The starting design is an antibody Fv directed at ribosome-associated protein Y (PSrp-1) from Bacteroidota. Every structure and outcome here is computed, and none is measured.

Starting design: VH: EVQLVQSGAEVKKPGESLKISCKGSGYDFTSRLIGWVRQMPGKGLEWMGYIYSRLSVIRYSEKFKVQVTISADKSISTAYLQWSSLKASDTAMYYCARGSDDEKNENAYAVWGQGTLVTVSS VL: DIVMTQTPLSLSVTPGQPASISCRSSQSVVFENGTIYLHWYLQKPGQSPQLLIYEVSNRASGVPDRFSGSGSGTDFTLKISRVEAEDVGVYYCMQNSQNPQTFGQGTKVEIK

Target: MKITVQAMGLTPHQPLEEYLDKKLNKLDTFYDKILECQVFLKVENTSEKENKTTEIILAVPGDDIVVKKTCATFEEAIDKCYDIAKKLLIKKKEKN

Modelled complex:
Amino acid sequence: MKITVQAMGLTPHQPLEEYLDKKLNKLDTFYDKILECQVFLKVENTSEKENKTTEIILAVPGDDIVVKKTCATFEEAIDKCYDIAKKLLIKKKEKN
Amino acid sequence: EVQLVQSGAEVKKPGESLKISCKGSGYDFTSRLIGWVRQMPGKGLEWMGYIYSRLSVIRYSEKFKVQVTISADKSISTAYLQWSSLKASDTAMYYCARGSDDEKNENAYAVWGQGTLVTVSS
Amino acid sequence: DIVMTQTPLSLSVTPGQPASISCRSSQSVVFENGTIYLHWYLQKPGQSPQLLIYEVSNRASGVPDRFSGSGSGTDFTLKISRVEAEDVGVYYCMQNSQNPQTFGQGTKVEIK
Repeated sequence: MKITVQAMGLTPHQPLEEYLDKKLNKLDTFYDKILECQVFLKVENTSEKENKTTEIILAVPGDDIVVKKTCATFEEAIDKCYDIAKKLLIKKKEKN
Repeated sequence: EVQLVQSGAEVKKPGESLKISCKGSGYDFTSRLIGWVRQMPGKGLEWMGYIYSRLSVIRYSEKFKVQVTISADKSISTAYLQWSSLKASDTAMYYCARGSDDEKNENAYAVWGQGTLVTVSS
Repeated sequence: DIVMTQTPLSLSVTPGQPASISCRSSQSVVFENGTIYLHWYLQKPGQSPQLLIYEVSNRASGVPDRFSGSGSGTDFTLKISRVEAEDVGVYYCMQNSQNPQTFGQGTKVEIK
């Protein structure tokens, strides 16, 4: 699966990029027609501790799947996006 | 088995261009980043940058960002390090390196190429 | 940039004796997930670097148990319980928790 990463307010480090790639490529195991995944990473301009936003856009037949989460860390936000995307992909596969 | 095989030693003159290669085998080349490390004669190791092909990401050390270009050709599982105009100070050993398949140490460079010696002299 | 400072820079050891190499980082190398991205490499004469220890204390595959790593905060140590002739070379600590990734200056280990 092709993945693109754009970041605002940070330059992602090797550990984060490796985590993101490994986690999101697992989505291919639930639906075999994912064309690409766009990832947007942003540090929100706020004093809140939960200010790390991950948005993913999965290009699939029909409407794209869009999931966005804001957490205290990017790994947590990626995990939550993954969980929601997985559920949505399983539903899409079951509908034929 | 995972291997990184680099192109052979190069002898160049200042002002010449050069592109050296690092071919990965035994794994999905795009699934892991390839880092480049310089070792000047008698000196230590310096991180130059990496390319992560599946993410379409290239990261540079600020020191090397203007001096070199990192690229890859996914169709032949090969990463490249390139100079448009070599200087005598580019004389060094250049290594490519990749993380292991073990999840615990995939952030560490566990697999190294054999190195490419680049000599730049008049 | 995180500066990695090794001491000593050179070490001459009688075979069978212990060796200890210190690495100090100028800033924390702890990533936001709590992992400490501090690694140790050995470069034997005429060879490419090889991974010895990853994430402070984990031995890489095939590395003998006479090698051990420890540390916390900004201070890290590589120990060789009994130095052997094959352990000759230059040892580097390295961090990749932040870009640029940085190596220590190296510690040359020789046999007396």

Binder residues are marked HC (heavy chain) or LC (light chain) and numbered sequentially along each chain. Unmarked residues belong to the target.

The Fv sits on the target helix bearing Q14, E17, E18 and D21. From CDR-H2, HC Y50 and HC Y52 hydrogen-bond to E17 and D21 respectively, while HC R59 and HC R54 form salt bridges with the same acids. Both chains contact Q14, and the light chain also covers H13, P15 and E75. Each mutant is made from, and compared with, the best design so far, called the working design.

## Mutant 1

HC L33 packs against Q14 and E18, while LC S97 grazes H13. What happens with HC L33P and LC S97G?

Result: Predicted binding is improved, and this becomes the working design. Proline and glycine keep their predecessors' contacts, and LC N96 loses its hydrogen bond to Q14, so the contacts do not explain the gain.

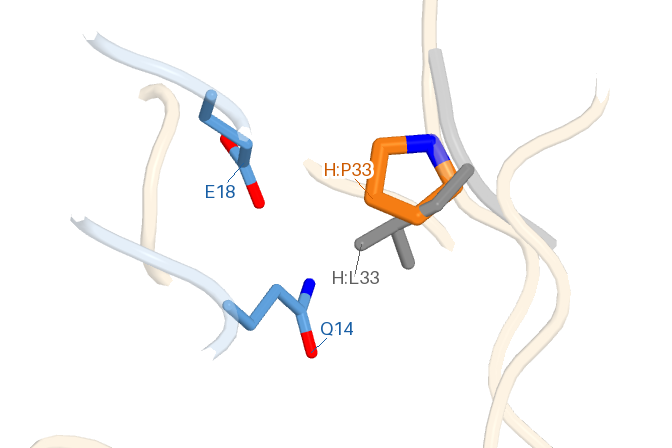
HC L33P beside Q14 and E18, with the old side chain gray, the new one orange and target residues blue. The close-ups each come from a single predicted structure, whose polar contacts are dashed; some don't hold up in repeat predictions, and the text doesn't count them.

## Mutant 2

In CDR-H3, HC N107 rests against P15. What does removing its side chain with HC N107G do?

Result: Predicted affinity rises, and the change is kept. The glycine backbone hydrogen-bonds to E18, and neighboring HC E106 now packs against E18 and Y19. Glycine probably lets the loop settle closer to the helix.

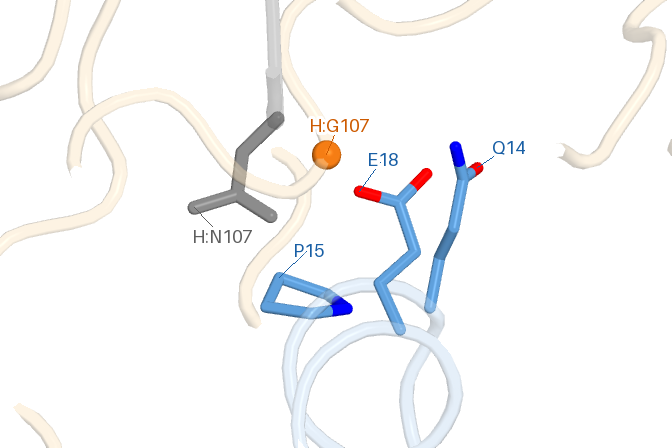
HC N107G with Q14, P15 and E18.

## Mutant 3

HC Y52 lies across E17, E18 and D21, hydrogen-bonding to the last. HC G107 bonds to E18, and LC N33 contacts T73 and bonds to E75. How do HC Y52F, HC G107P and LC N33Q fare?

Result: This mutant is expected to be a weaker binder. Phenylalanine keeps the packing but lacks the hydroxyl for D21. Proline, which has no backbone NH, meets P15 and loses the E18 bond, and glutamine only brushes the E75 region. Any of these lost bonds could contribute.

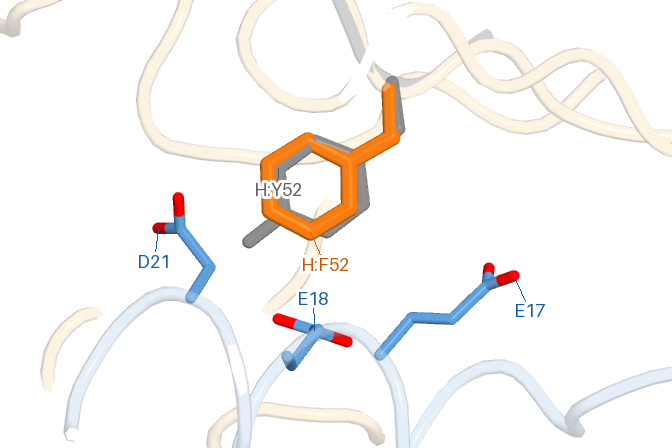
HC Y52F with E17, E18 and D21.

## Mutant 4

LC Y37 covers H13 and P15, and HC Y52 spans the helix's acids. What if both rings are replaced, through HC Y52N and LC Y37M?

Result: Predicted affinity falls sharply. Asparagine scarcely reaches D21, methionine keeps P15 but not H13, and other contacts shift in both chains. Lost aromatic packing is a likely cause.

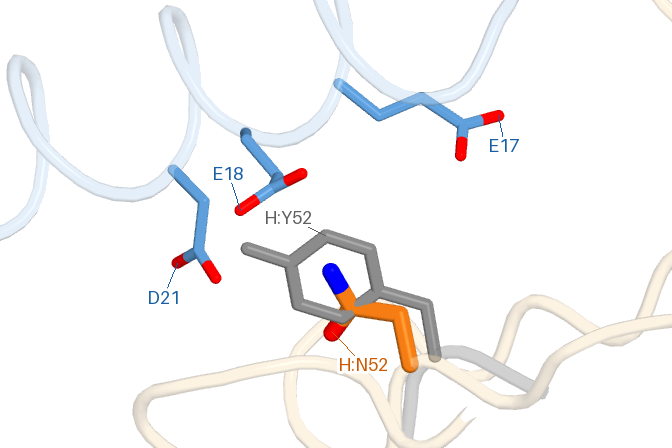
HC Y52N with E17, E18 and D21.

## Mutant 5

What does HC Y52N do alone, replacing the ring over E17, E18 and D21 while LC Y37 stays?

Result: Predicted binding is reduced. Asparagine again only grazes D21 and seems too short to stand in for tyrosine. The loss is milder than in mutant 4, suggesting that LC Y37M carries its own cost there.

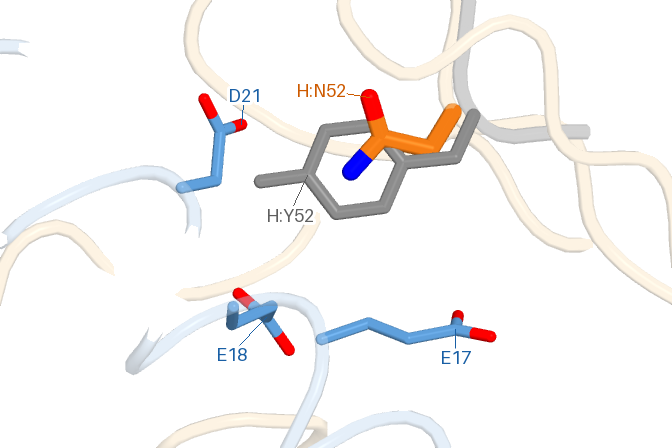
HC Y52N on its own, near E17, E18 and D21.

## Mutant 6

HC R32 sits near the similarly charged K22, and the backbone of HC G107 bonds to E18. What follows from HC R32K together with the reversion HC G107N?

Result: Predicted binding is about unchanged, and the working design stays. Asparagine returns to P15, giving up the E18 bond and the packing of HC E106 against E18 and Y19. The lysine gains a salt bridge to E18, which may offset those losses.

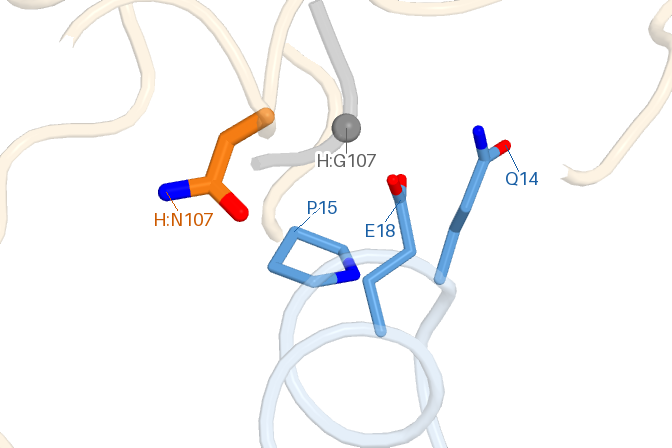
HC G107N with Q14, P15 and E18.

## Mutant 7

HC Y50 leans on Q14 and hydrogen-bonds to E17. What is the effect of HC Y50P?

Result: Predicted binding is greatly reduced. The mutant cannot be placed reliably on the target, so its contacts are unknown. Proline removes the ring and hydroxyl and may also distort the strand supporting CDR-H2.

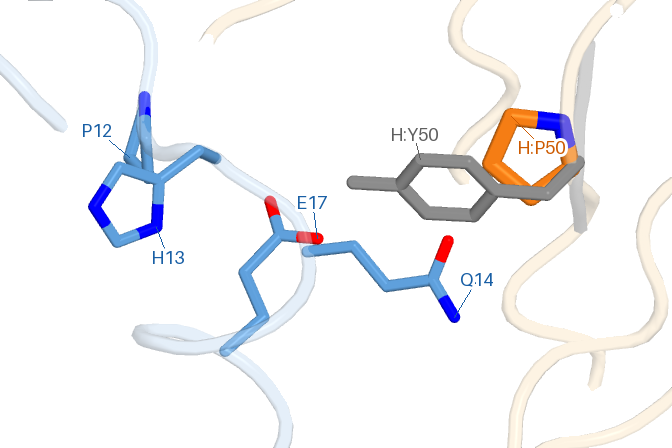
HC Y50P laid onto the earlier design's pose, with P12, H13, Q14 and E17.

## Mutant 8

LC G97 makes only glancing contact with H13. Does adding a side chain with LC G97Q matter?

Result: Predicted affinity holds roughly steady, and the change is not kept. The glutamine's backbone bonds to H13 and HC S100 bonds to K22, while HC R59 stops packing against T11. These shifts may balance out.

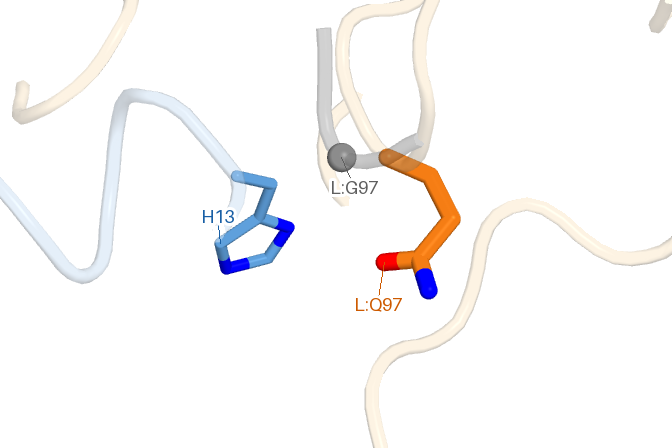
LC G97Q beside H13.

## Mutant 9

HC Y50 contacts Q14 and E17, and HC Y52 contacts E17, E18 and D21. How do the smaller polar residues of HC Y50T and HC Y52H compare?

Result: A much weaker binder is expected. Threonine hardly reaches Q14, and histidine packs only against D21. Neither reproduces its tyrosine's hydrogen bond, probably for lack of reach.

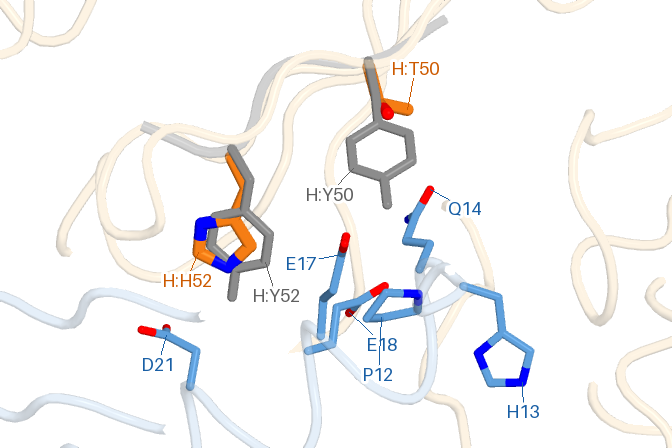
HC Y50T and HC Y52H with Q14, E17, E18, D21 and nearby residues.

## Mutant 10

HC R54 forms a salt bridge with D21 and a hydrogen bond with N25, while HC Y50 engages Q14 and E17. What about histidine at both, HC Y50H and HC R54H?

Result: Predicted affinity falls steeply. HC H50 keeps the E17 bond but loses the Q14 packing. HC H54 touches I3 and bonds to D21, N25 and the M1 backbone, without a salt bridge. Hydrogen bonds apparently cannot replace the missing packing or charge pairing.

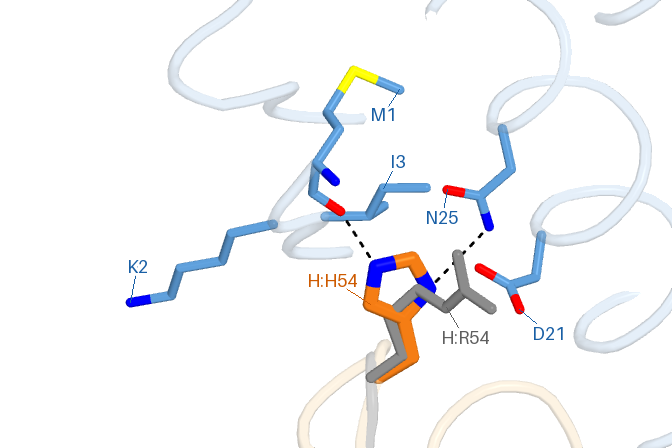
HC R54H with M1, K2, I3, D21 and N25.

## Mutant 11

HC R32 places a positive charge near K22. What does reversing it with HC R32E do?

Result: Predicted binding is reduced. Glutamate pairs with K22 but also lies close to E18. On this acidic face, the new repulsion may outweigh the salt bridge.

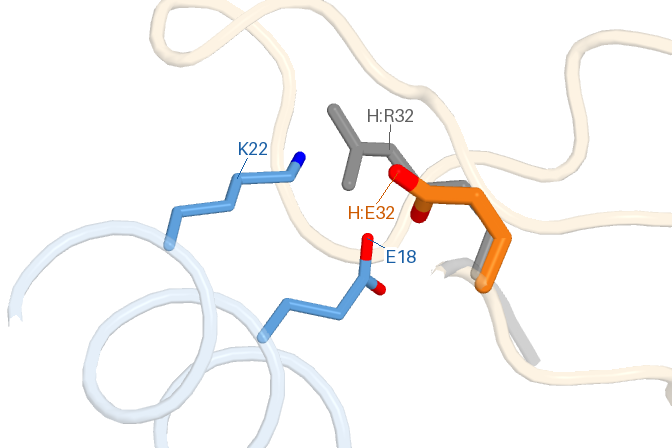
HC R32E with E18 and K22.

## Mutant 12

HC E106 packs against P15, E18, Y19 and K22, forming a salt bridge with that lysine. HC R32 is near K22 too, and LC Q98 skims H13. What comes of HC R32K, HC E106D and LC Q98Y?

Result: The mutant is expected to be a stronger binder and becomes the working design. Aspartate retains P15, Y19 and the K22 bridge, though it sits near the acidic E18. HC K32 only grazes K22, and LC Y98 has no lasting contact. New backbone hydrogen bonds link HC E103 to K22, HC G107 to Q14 and LC G97 to H13. Better loop seating and less repulsion at K22 are plausible reasons, but no single change can be credited.

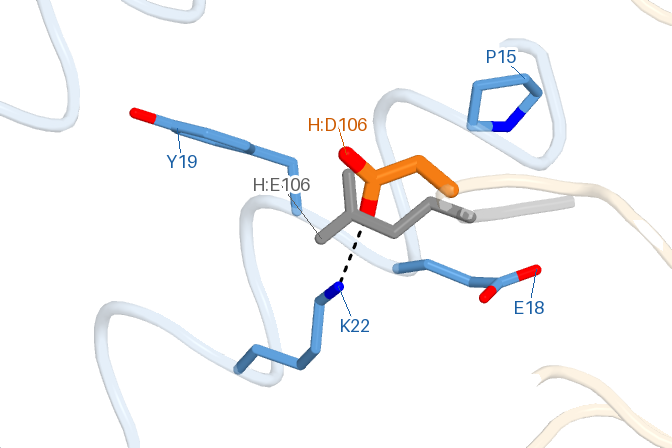
HC E106D with P15, E18, Y19 and K22.

## Mutant 13

HC D106 pairs with K22, HC Y109 packs against and bonds to Q14, and the LC G97 backbone bonds to H13. Where do HC D106Q, HC Y109T and LC G97Y lead?

Result: There is a large fall in predicted affinity. Neither new heavy-chain residue holds a contact, and HC E103 and HC G107 lose their backbone bonds. LC Y97 trades the H13 bond for packing. CDR-H3 appears to lose its grip.

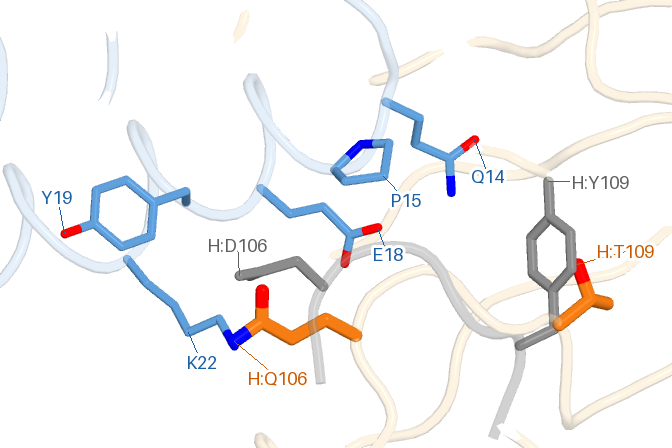
HC D106Q and HC Y109T with Q14, P15, E18, Y19 and K22.

## Mutant 14

LC F31 rests on H13, LC E32 brushes K52, and LC N96 lightly meets H13, Q14 and P15. How does the design respond to LC F31T, LC E32Q and LC N96V?

Result: Predicted binding is essentially unchanged, so the working design stands. Contact with H13 thins and HC G107 loses its Q14 bond, but LC Q32 gains a hydrogen bond to E75, perhaps compensating.

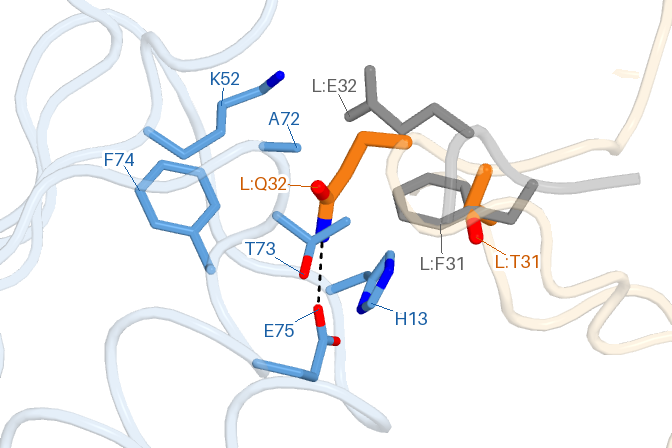
LC F31T and LC E32Q with H13, K52, T73, E75 and their neighbors.

## Mutant 15

HC Y52 lies over E17, E18 and D21, and HC D106 contacts P15, Y19 and K22. What do HC Y52R and the reversion HC D106E produce?

Result: This is expected to be a far weaker binder. Arginine forms salt bridges with E17 and E18, and glutamate keeps the K22 bridge, but HC P33 and HC V57 lose their packing. The charge pairs may come at the expense of fit.

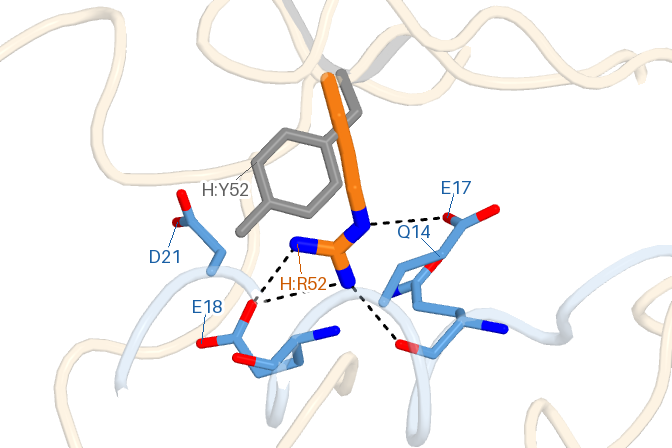
HC Y52R with Q14, E17, E18 and D21.

## Mutant 16

HC E103 has a backbone bond to K22 and a salt bridge to K26. What if HC Y52R, over the same acids, is paired with HC E103G instead?

Result: Predicted binding is strongly reduced. Arginine bridges to E17, E18 and D21, yet packing by HC P33 on E18 and HC V57 on E17 again disappears, and glycine makes no stable contact. The repeated pattern implicates arginine, although neither mutant isolates it.

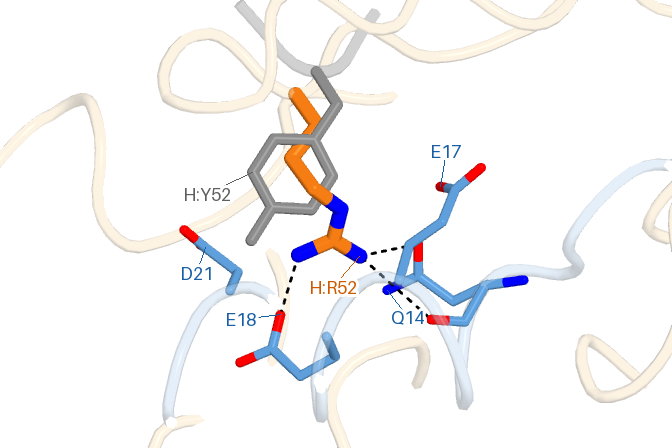
HC Y52R among Q14, E17, E18 and D21.

## Mutant 17

HC P33 packs against Q14 and E18, HC E103 engages K22 and K26, and HC Y109 holds Q14. How do HC P33Y, HC E103Y and HC Y109S turn out?

Result: Predicted affinity falls a long way. HC Y33 keeps only Q14, HC Y103 merely grazes K22, and HC S109 loses steady contact. The added rings seem unable to make up for the lost interactions with Q14, E18 and K26.

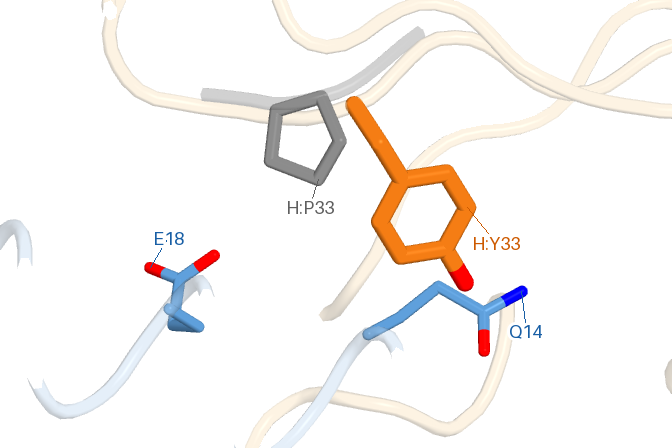
HC P33Y with Q14 and E18.

## What the predictions favor

The best design is mutant 12, which carries HC R32K, HC L33P, HC E106D, HC N107G, LC S97G and LC Q98Y. Its interface is confidently modelled, and it is expected to be a much stronger binder than the starting design.

Final design: VH: EVQLVQSGAEVKKPGESLKISCKGSGYDFTSKPIGWVRQMPGKGLEWMGYIYSRLSVIRYSEKFKVQVTISADKSISTAYLQWSSLKASDTAMYYCARGSDDEKNDGAYAVWGQGTLVTVSS VL: DIVMTQTPLSLSVTPGQPASISCRSSQSVVFENGTIYLHWYLQKPGQSPQLLIYEVSNRASGVPDRFSGSGSGTDFTLKISRVEAEDVGVYYCMQNGYNPQTFGQGTKVEIK

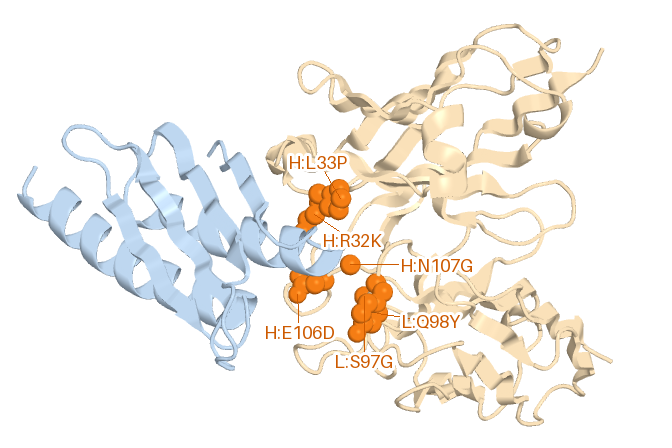
The final complex, with the target pale blue, the binder pale orange and side chains that differ from the start as orange spheres.

The predictions favor tyrosines at HC 50 and HC 52, combining ring packing with hydrogen bonds to E17 and D21, flanked by arginines at HC 54 and HC 59 that pair with those acids. In CDR-H3 they favor glycine at HC 107 for close backbone contact, acids at HC 103 and HC 106 facing K26 and K22, and tyrosine at HC 109 against Q14. LC Y37 appears worth keeping over H13 and P15, while LC 31, LC 32 and LC 96 look more tolerant. Several of these preferences rest on combined changes or on contacts alone.

The predictions argue against shrinking the central tyrosines, putting an acid at HC 32 beside E18, or giving up close packing for extra salt bridges.